Arginine is the most distinctive residue of the site examined here, recurring along several helices and giving the surface a strong positive charge. The site belongs to the urease operon transcriptional activator from Pseudomonadota, and the binder is a helical minibinder of 89 residues. All structures, and every gain, loss or lack of change in binding, are computational estimates rather than measurements.

Target sequence: MDAAYRMKRPTDTPIAPVPHGDRVFNTRIRCHSVQSLRQVFIGLASICYVQRGKKRVHWNSRNLFSGPDELLLIAPGTEMNVGNLPKGGEYLADMVSIPPAVIERFRQRYPGQGAQGKPPASLTTMPHNPDILRAWRYLQESLHEQAAPELQSQAAESLLLALSLSGPVGALLQDRSDPMSIRIEQRLHMLPPEQRTLECVADAFHCSVSTLRRRLAREQTGFRRLLDNVQLGQALEQLQTSSLPIAEIAASCGYESASRFSIRFRQHYGLSPSELRQTRQ

Starting binder sequence: SDLDVSKLTPKGKKIYKEYEKKANEVNEKYSSGELTSKEADKYIKQLDKLLDQVPDKDDDFKIHIAPFITRLDDIYDLLEYIEDLRNGN

Predicted complex (target, then binder):
């Protein structure tokens, strides 16, 4: 039973993945042996609370640790190496992902709140306090009980406010000047699978398909590569949150070859889907 | 990288022969400048299908061909970009 939730858990994920769209969502990570992952891309502003064990994050040649006495704040578009480290045989963490629409609404409602000074680092830790923990628990309950999307968004804004009153949260609130490839990858994470096309992304960025291709080529990448990265990230989420068969996860994420999926997953994250699942039990 | 074809299962050897034929076709068309993005996509799909047919016992074969298919994904993106330039975009 999870202490962060009341008595009811979210239902297990359906066979086909459902993209989160513009909704706030939580990813619960539980493991009983060390999980080491490379190149974890965080597409949305995220707040991670490690309830048991410790999270190690390697980013920009620095190691950061986050445990039960603090929250880890992650800027959208951050890529990092992650170690999820059990204590007493268990690691348990919740990571809340906040879509841009909620961040924008917070900025409009509380102009300048939490955004003073120099731009903050993409990753930071913040000690929690009673206000932060109350806002966190309310958000978790709202998500778990599947409250109306508007109530979930309000709960996320309350958490942002509580954090901003305790310290700088500018990383979560930043306007983006990231390379085009990072911005496209973030957008793809929010789109339903059938809309993950270069045409839909070009519309969202108010430019032509050819312009997007040209900008990606200048960054030495391409749309199919970015889509593959998004599919791997979606698969990682499903491996962390469900017991679906690995072949079903691969298929639902658009892989025609389960073997290619497993090899690509290992190349990217540093361990196979099977190895990741083994860390959970 | 070091694939010993003689150690593959009989089914693995059969699939390897098909893989080798398609890989050679792709490489020839690419080096000659004749490979289109449409053809690359078709080869990717065919090669993914072959990979999935490889027996679990032939894991070295799966490891060998998956990087080739992944590089072909990158080539597909490059070909689309080049084709846009040729069309004045």
């Amino acid at each position: 039973m999870d202490a962060a939730y009341r008595m009811k858990r979210p239902t297990d994920t359906p066979i086909a993945p459902v993209p989160h769209g513009d909704r706030v969502f939580n990813t619960r990570i539980r493991c009983h042996s060390v999980q080491s992952l490379r190149q974890v891309f965080i597409g949305l502003a995220s707040i991670c609370y490690v309830q048991r064990g410790k999270k190690r994050v390697h980013w920009n040649s620095r190691n950061l640790f986050s445990g039960p006495d603090e929250l880890l704040l992650i800027a959208p578009g951050t890529e990092m190496n992650v170690g999820n480290l059990p204590k007493g045989g268990e690691y348990l963490a919740d990571m809340v992902s906040i879509p841009p629409a909620v961040i924008e609404r917070f900025r409009q409602r509380y102009p300048g709140q939490g955004a003073q000074g120099k731009p903050p680092a993409s990753l930071t830790t913040m000690p929690h306090n009673p206000d932060i923990l109350r806002a966190w628990r309310y958000l978790q309950e709202s998500l778990h009980e599947q409250a109306a999307p508007e109530l979930q968004s309000q709960a996320a804004e309350s958490l942002l406010l509580a954090l901003s009153l305790s310290g700088p949260v500018g990383a979560l609130l930043q306007d983006r000047s990231d390379p085009m490839s990072i911005r496209i990858e973030q957008r793809l994470h929010m789109l339903p699978p059938e809309q993950r096309t270069l045409e839909c992304v070009a519309d969202a960025f108010h430019c032509s398909v050819s312009t997007l291709r040209r900008r990606l080529a200048r960054e030495q990448t391409g749309f199919r590569r970015l889509l593959d990265n998004v599919q791997l990230g979606q698969a990682l989420e499903q491996l962390q949150t469900s017991s679906l068969p690995i072949a079903e996860i691969a298929a639902s994420c658009g892989y025609e070859s389960a073997s290619r999926f497993s090899i690509r997953f290992r190349q990217h994250y540093g361990l196979s889907p099977s190895e990741l699942r083994q860390t959970r039990q | 990288s070091d694939l010993d074809v003689s150690k593959l299962t009989p089914k693995g050897k059969k699939i390897y022969k098909e893989y080798e034929k398609k890989a050679n076709e792709v490489n020839e068309k690419y080096s000659s400048g004749e490979l289109t993005s449409k053809e690359a996509d078709k080869y990717i799909k065919q090669l993914d299908k072959l990979l999935d047919q490889v027996p679990d016992k032939d894991d070295d074969f799966k490891i060998h061909i998956a990087p080739f298919i992944t590089r072909l994904d990158d080539i597909y993106d490059l070909l689309e970009y080049i084709e846009d330039l040729r069309n004045g975009n």

Each candidate is made from the best binder so far, called the parent, and compared with it. The first parent is the starting binder, which has no reliably modelled position on the target.

Under Y to F at position 76, predicted affinity for the target goes up. The edit removes a hydroxyl from an aromatic ring on the binder's third helix. The binder now settles into a defined position, with F76 against target R224, perhaps because a less polar ring better suits the flank of that arginine. This candidate becomes the parent.

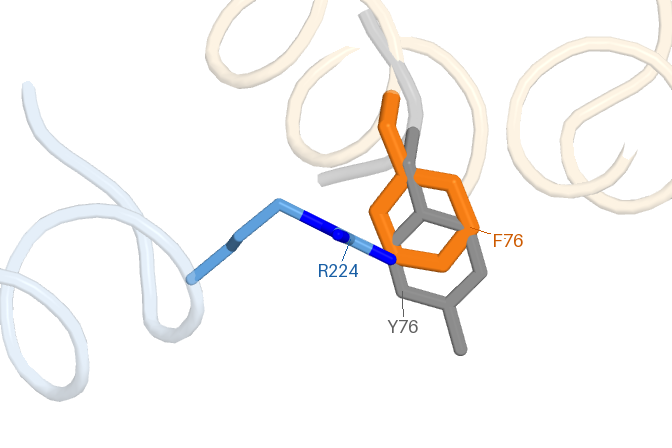
Y to F at position 76 beside target R224, with the old side chain gray, the new one orange and the target residue blue. Throughout, dashed lines are the polar contacts of just the one model drawn; the text counts only contacts that most of the models share.

Once D to Y at position 48 and F to R at position 76 are introduced, the modelled interaction weakens sharply. In the parent, D48 on the second helix lies against target S257 and forms a salt bridge with target R260, while F76 meets target R224. The candidate cannot be placed reliably. Removing an acid and adding a base probably both work against so positive a surface. The parent is retained.

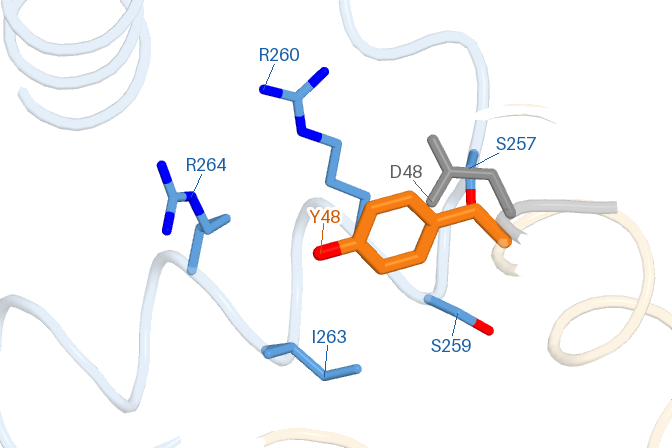
D to Y at position 48, with target S257, S259, R260, I263 and R264.

The edits reported next are D to Q at position 41 and I to W at position 69: predicted binding worsens greatly. The parent's D41, on the second helix, pairs with target R224, and I69, on the third, grazes target R260, I263 and R264. No dependable complex emerges. Glutamine gives up a charge and tryptophan may be too bulky, but the two effects cannot be separated. Neither edit is kept.

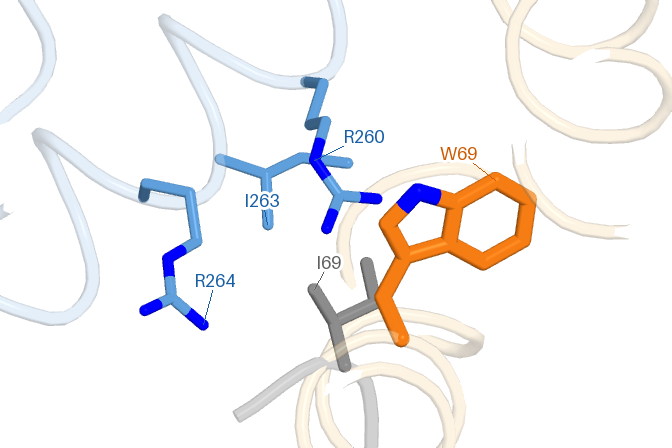
I to W at position 69, with target R260, I263 and R264.

Combining D to T at position 52 with I to Y at position 69 renders the binder far less potent in the predictions. D52, on the second helix, ordinarily hydrogen bonds to target S257 and S259, including the backbone of the latter. Threonine may be unable to reproduce that arrangement, and tyrosine may crowd the spot where I69 brushes the target. The candidate's placement is uncertain, and the parent stands.

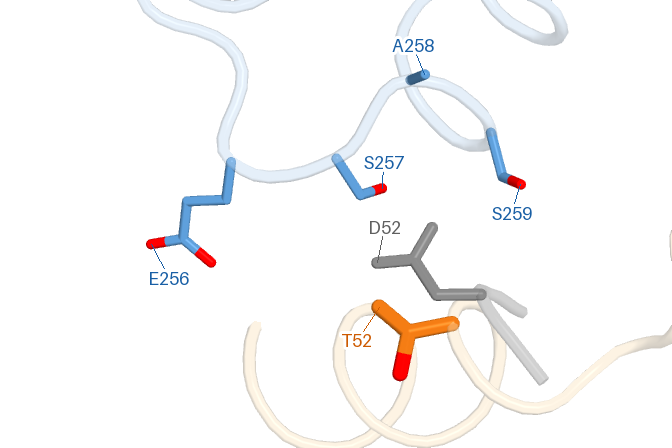
D to T at position 52, with target E256, S257, A258 and S259.

Consider L to V at position 51 and A to V at position 66, which together improve predicted binding. On the second helix, V51 rests against target S259, where L51 offered a backbone hydrogen bond. On the third, A66 only skims target I263 and Q267, whereas V66 sits against target R260, I263 and R264. The added methyl groups plausibly fill space between the isoleucine and the arginine stems. Both edits are carried forward.

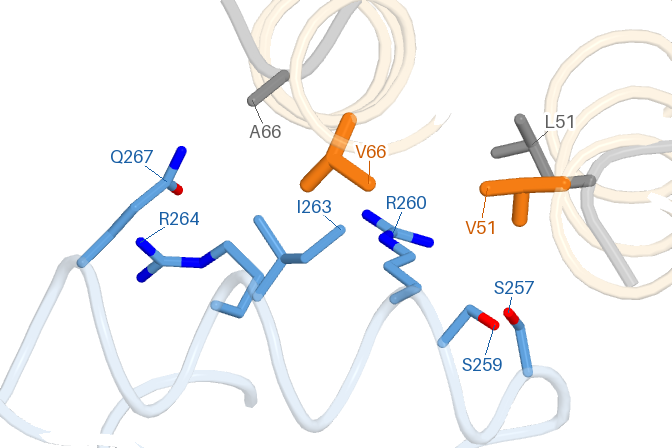
A to V at position 66 and L to V at position 51, with target residues including S259, R260, I263 and R264.

Under P to N at position 67 and D to L at position 77, computed affinity drops steeply. Both lie on the third helix. P67 makes only glancing contact with target Q267, but D77 nestles against target G222, F223 and R224 and hydrogen bonds to the backbone of the last two. A leucine side chain cannot make those bonds, which may explain why no convincing complex forms. The parent is unchanged.

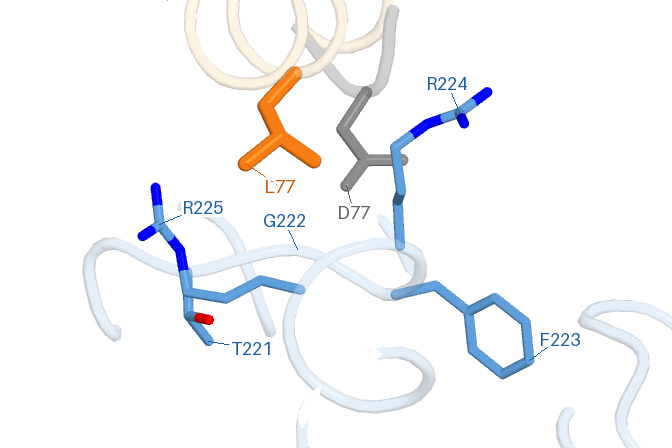
D to L at position 77, with target T221, G222, F223, R224 and R225.

Once R to V at position 71 and D to E at position 77 are introduced, the predicted interaction becomes much weaker. R71, on the third helix, has no persistent target contact, so suspicion falls on position 77. Glutamate preserves the charge but adds a methylene, possibly overshooting the target backbone at F223 and R224. An indirect role for R71 is not excluded. The candidate lacks a reliable placement and is set aside.

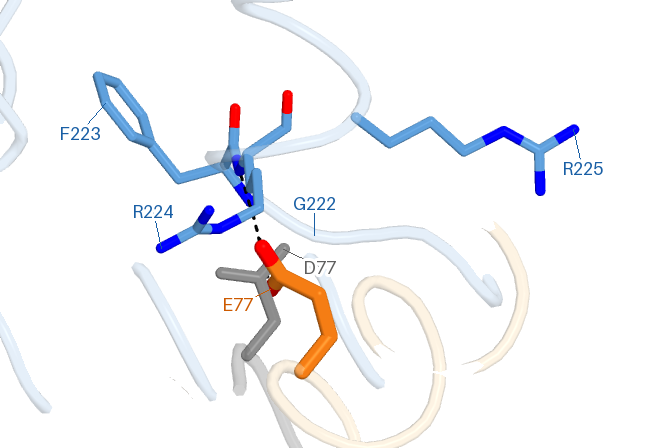
D to E at position 77, with target G222, F223, R224 and R225.

It is D to N at position 52 whose consequences are reported here: modelled binding worsens severely. The parent's D52 hydrogen bonds to target S257 and the backbone of target S259. Asparagine has nearly the same shape, yet this edit alone leaves the binder without a well-defined position. The site therefore seems to need a charged carboxylate, with two oxygens that accept hydrogen bonds. D52 stays.

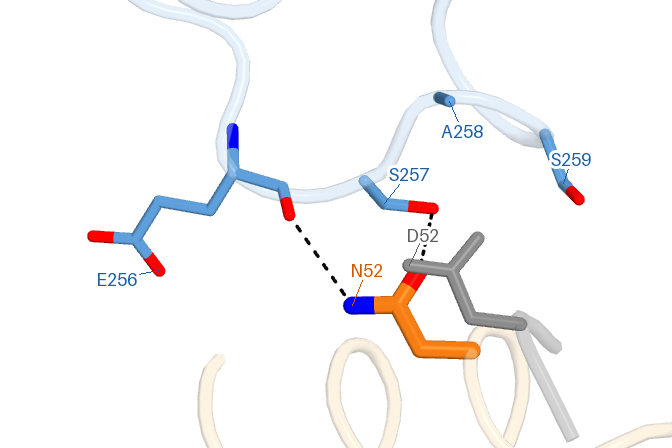
D to N at position 52, with target E256, S257, A258 and S259.

Pairing V to L at position 51 with T to D at position 70 is predicted to render the binder less potent. L51 touches target R260 as well as S259. On the third helix, D70 preserves the threonine's contact with target R264 and adds salt bridges to target R260 and R264. These apparent gains do not explain the loss, although stripping water from a carboxylate can be costly. The parent keeps V51 and T70.

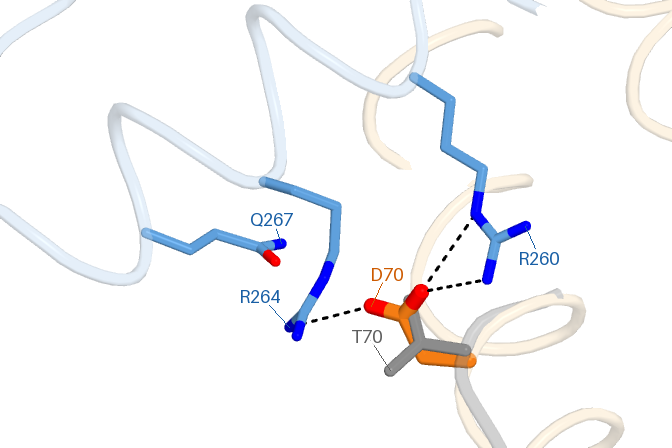
T to D at position 70, with target R260, R264 and Q267.

Consider D to E at position 48 and E to W at position 80, which greatly worsen computed binding. In the parent, D48 pairs with target R260 while lying near the like-charged target E256, and E80 on the third helix pairs with target R213. Tryptophan cannot form the latter salt bridge, and a longer acid at position 48 may fit poorly. No trustworthy arrangement is found, and both edits are dropped.

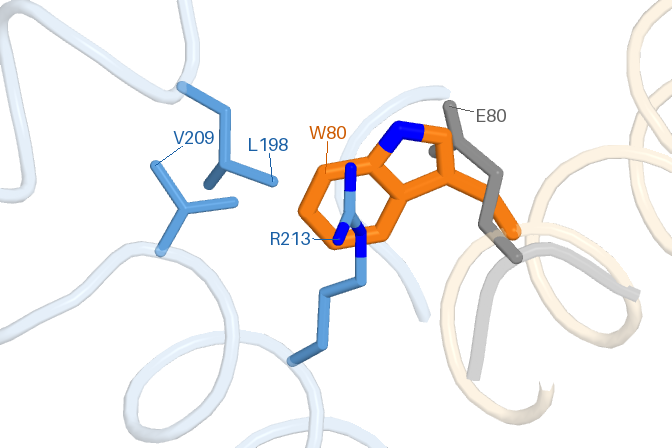
E to W at position 80, overlaid on the parent's pose, with target L198, V209 and R213.

Under K to L at position 22 and K to E at position 38, predicted affinity holds about steady. These positions, on the first and second helices, make no lasting target contact before or after. Elsewhere, binder V66 loses touch with target R264. Making the binder more negative away from the interface appears to offer little, and the parent remains.

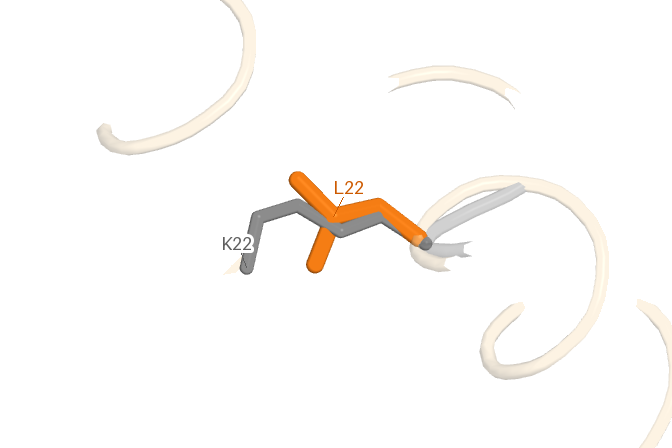
K to L at position 22, with no target residue near enough to be drawn.

Once D to N at position 73 and F to Y at position 76 are introduced, the modelled interaction weakens greatly. D73, on the third helix, forms salt bridges with both target R224 and R260, whereas N73 only hydrogen bonds to R224. Y76 still lies against that arginine but undoes an earlier favorable edit, so both changes probably contribute. Binder D77 gains a bond to the backbone of target R225, and binder T70 leaves target R264. The candidate is not kept.

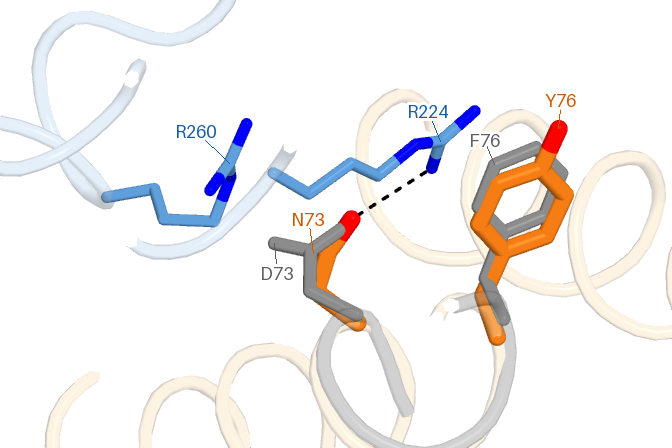
D to N at position 73 and F to Y at position 76, with target R224 and R260.

The edits examined here are D to Y at position 77 and E to Q at position 80: predicted binding is far worse. A bulky ring replaces the short acid that grips the target backbone at F223 and R224, and a neutral amide replaces the charged partner of target R213. Either loss could account for the absence of a credible complex. The parent is retained.

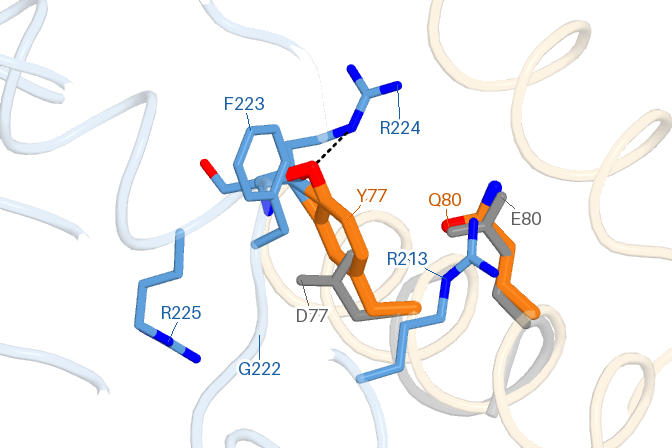
D to Y at position 77 and E to Q at position 80, with target R213 and G222 through R225.

Together, I to T at position 63 and P to N at position 67 render the binder far more potent in the predictions. On the third helix, I63 grazes target I263, and T63 lightly touches target Q267 as well. N67 hydrogen bonds to Q267, which proline scarcely reached, and removing proline may also steady the helix. Binder T70 and N89 lose contact with target R264 and S210, respectively. Both edits enter the parent, and the result suggests that L77 was the liability when N67 appeared earlier.

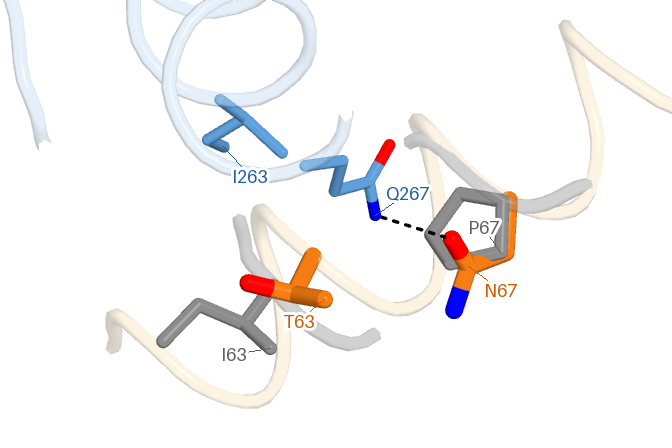
I to T at position 63 and P to N at position 67, with target I263 and Q267.

Consider K to L at position 62 and E to D at position 80, which worsen modelled binding. On the third helix, the hydrogen bond from K62 to target S259 gives way to faint leucine contacts with target S259 and I263. D80 maintains the salt bridge with target R213, and binder Y81 gains contact with that arginine. The lost hydrogen bond is a plausible cause, although the shorter acid may also matter. Neither edit is adopted.

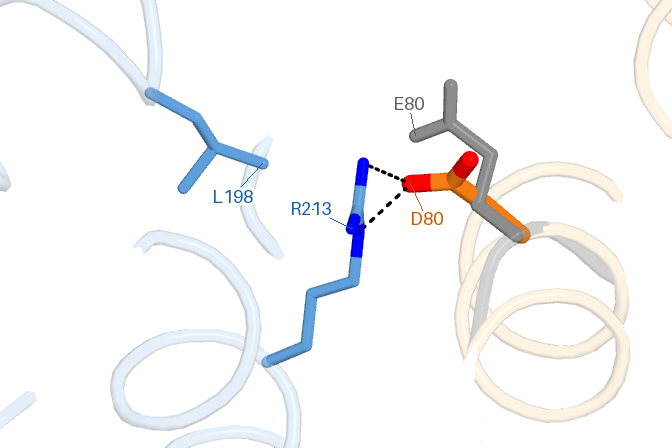
E to D at position 80, with target L198 and R213.

Under D to N at position 48 and I to L at position 69, computed affinity rises. N48 trades the salt bridge with target R260 for hydrogen bonds to both target E256 and R260, while staying against target S257. A neutral amide of the same size presumably relieves the repulsion from E256. L69 contacts target R260 as I69 does in the parent, and binder N89 regains target S210. This candidate becomes the parent.

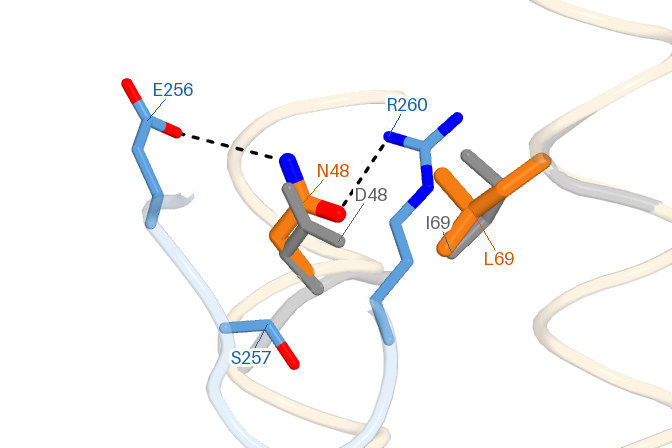
D to N at position 48 and I to L at position 69, with target E256, S257 and R260.

Once L to F at position 69 and E to S at position 80 are introduced, the predicted interaction weakens sharply. F69 still leans on target R260, and S80 touches target R213 but cannot form the salt bridge. Binder D52 also loses a hydrogen bond to the backbone of target A258. The missing charge and a displacement caused by the larger ring are both possible reasons. The parent stands.

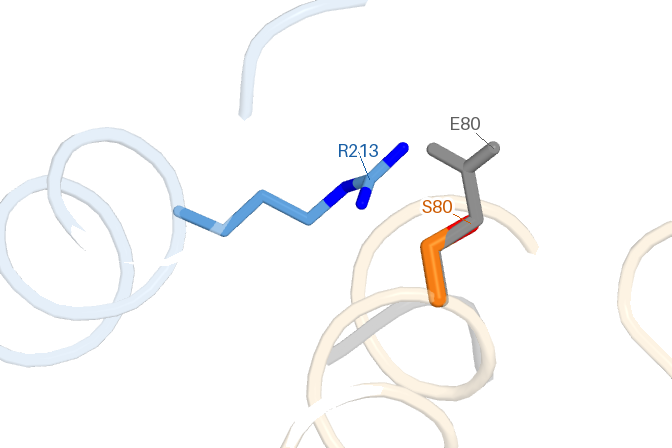
E to S at position 80, with target R213.

The best design overall is the parent carrying N48, V51, T63, V66, N67, L69 and F76. It is predicted to bind far better than the starting binder, and its interface is modelled with confidence.

Final binder sequence: SDLDVSKLTPKGKKIYKEYEKKANEVNEKYSSGELTSKEADKYIKQLNKLVDQVPDKDDDFKTHIVNFLTRLDDIFDLLEYIEDLRNGN

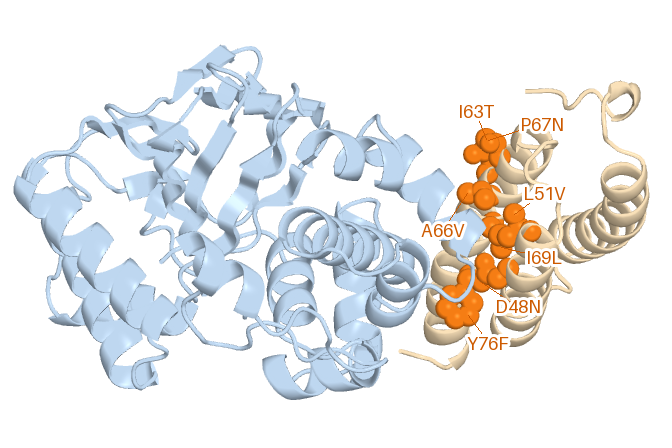
The whole final complex, with the target pale blue, the binder pale orange and side chains that differ from the start shown as orange spheres.

The predictions favor a binder whose second and third helices present precisely placed acids. Aspartate suits position 52, facing target S257 through S259, and position 77, facing the target backbone at F223 and R224. The evidence is most direct for D52, where even asparagine is poorly tolerated. Binder D73 spans target R224 and R260, and E80 pairs with target R213. Further salt bridges join binder D41, D74 and D84 to target R224, R225 and R213, respectively, although their individual worth is untested.

Between these charges, the predictions favor phenylalanine at position 76 against target R224, and modest aliphatic side chains at positions 51, 66 and 69 along the target helix bearing S259 and R260. They favor hydrogen-bonding side chains nearby: N48 between target E256 and R260, K62 at target S259, and N67, accompanied by T63, at target Q267. Most of these preferences rest on paired edits, so the credit is shared.

With the same caution, the predictions argue against aromatic rings at position 69, longer side chains at positions 48 and 77, tyrosine or arginine at position 76, and neutralizing the acids at positions 52, 73, 77 and 80. Extra negative charge is not favored for its own sake, since neither candidate adding an acid at a new position, 38 or 70, improves predicted binding.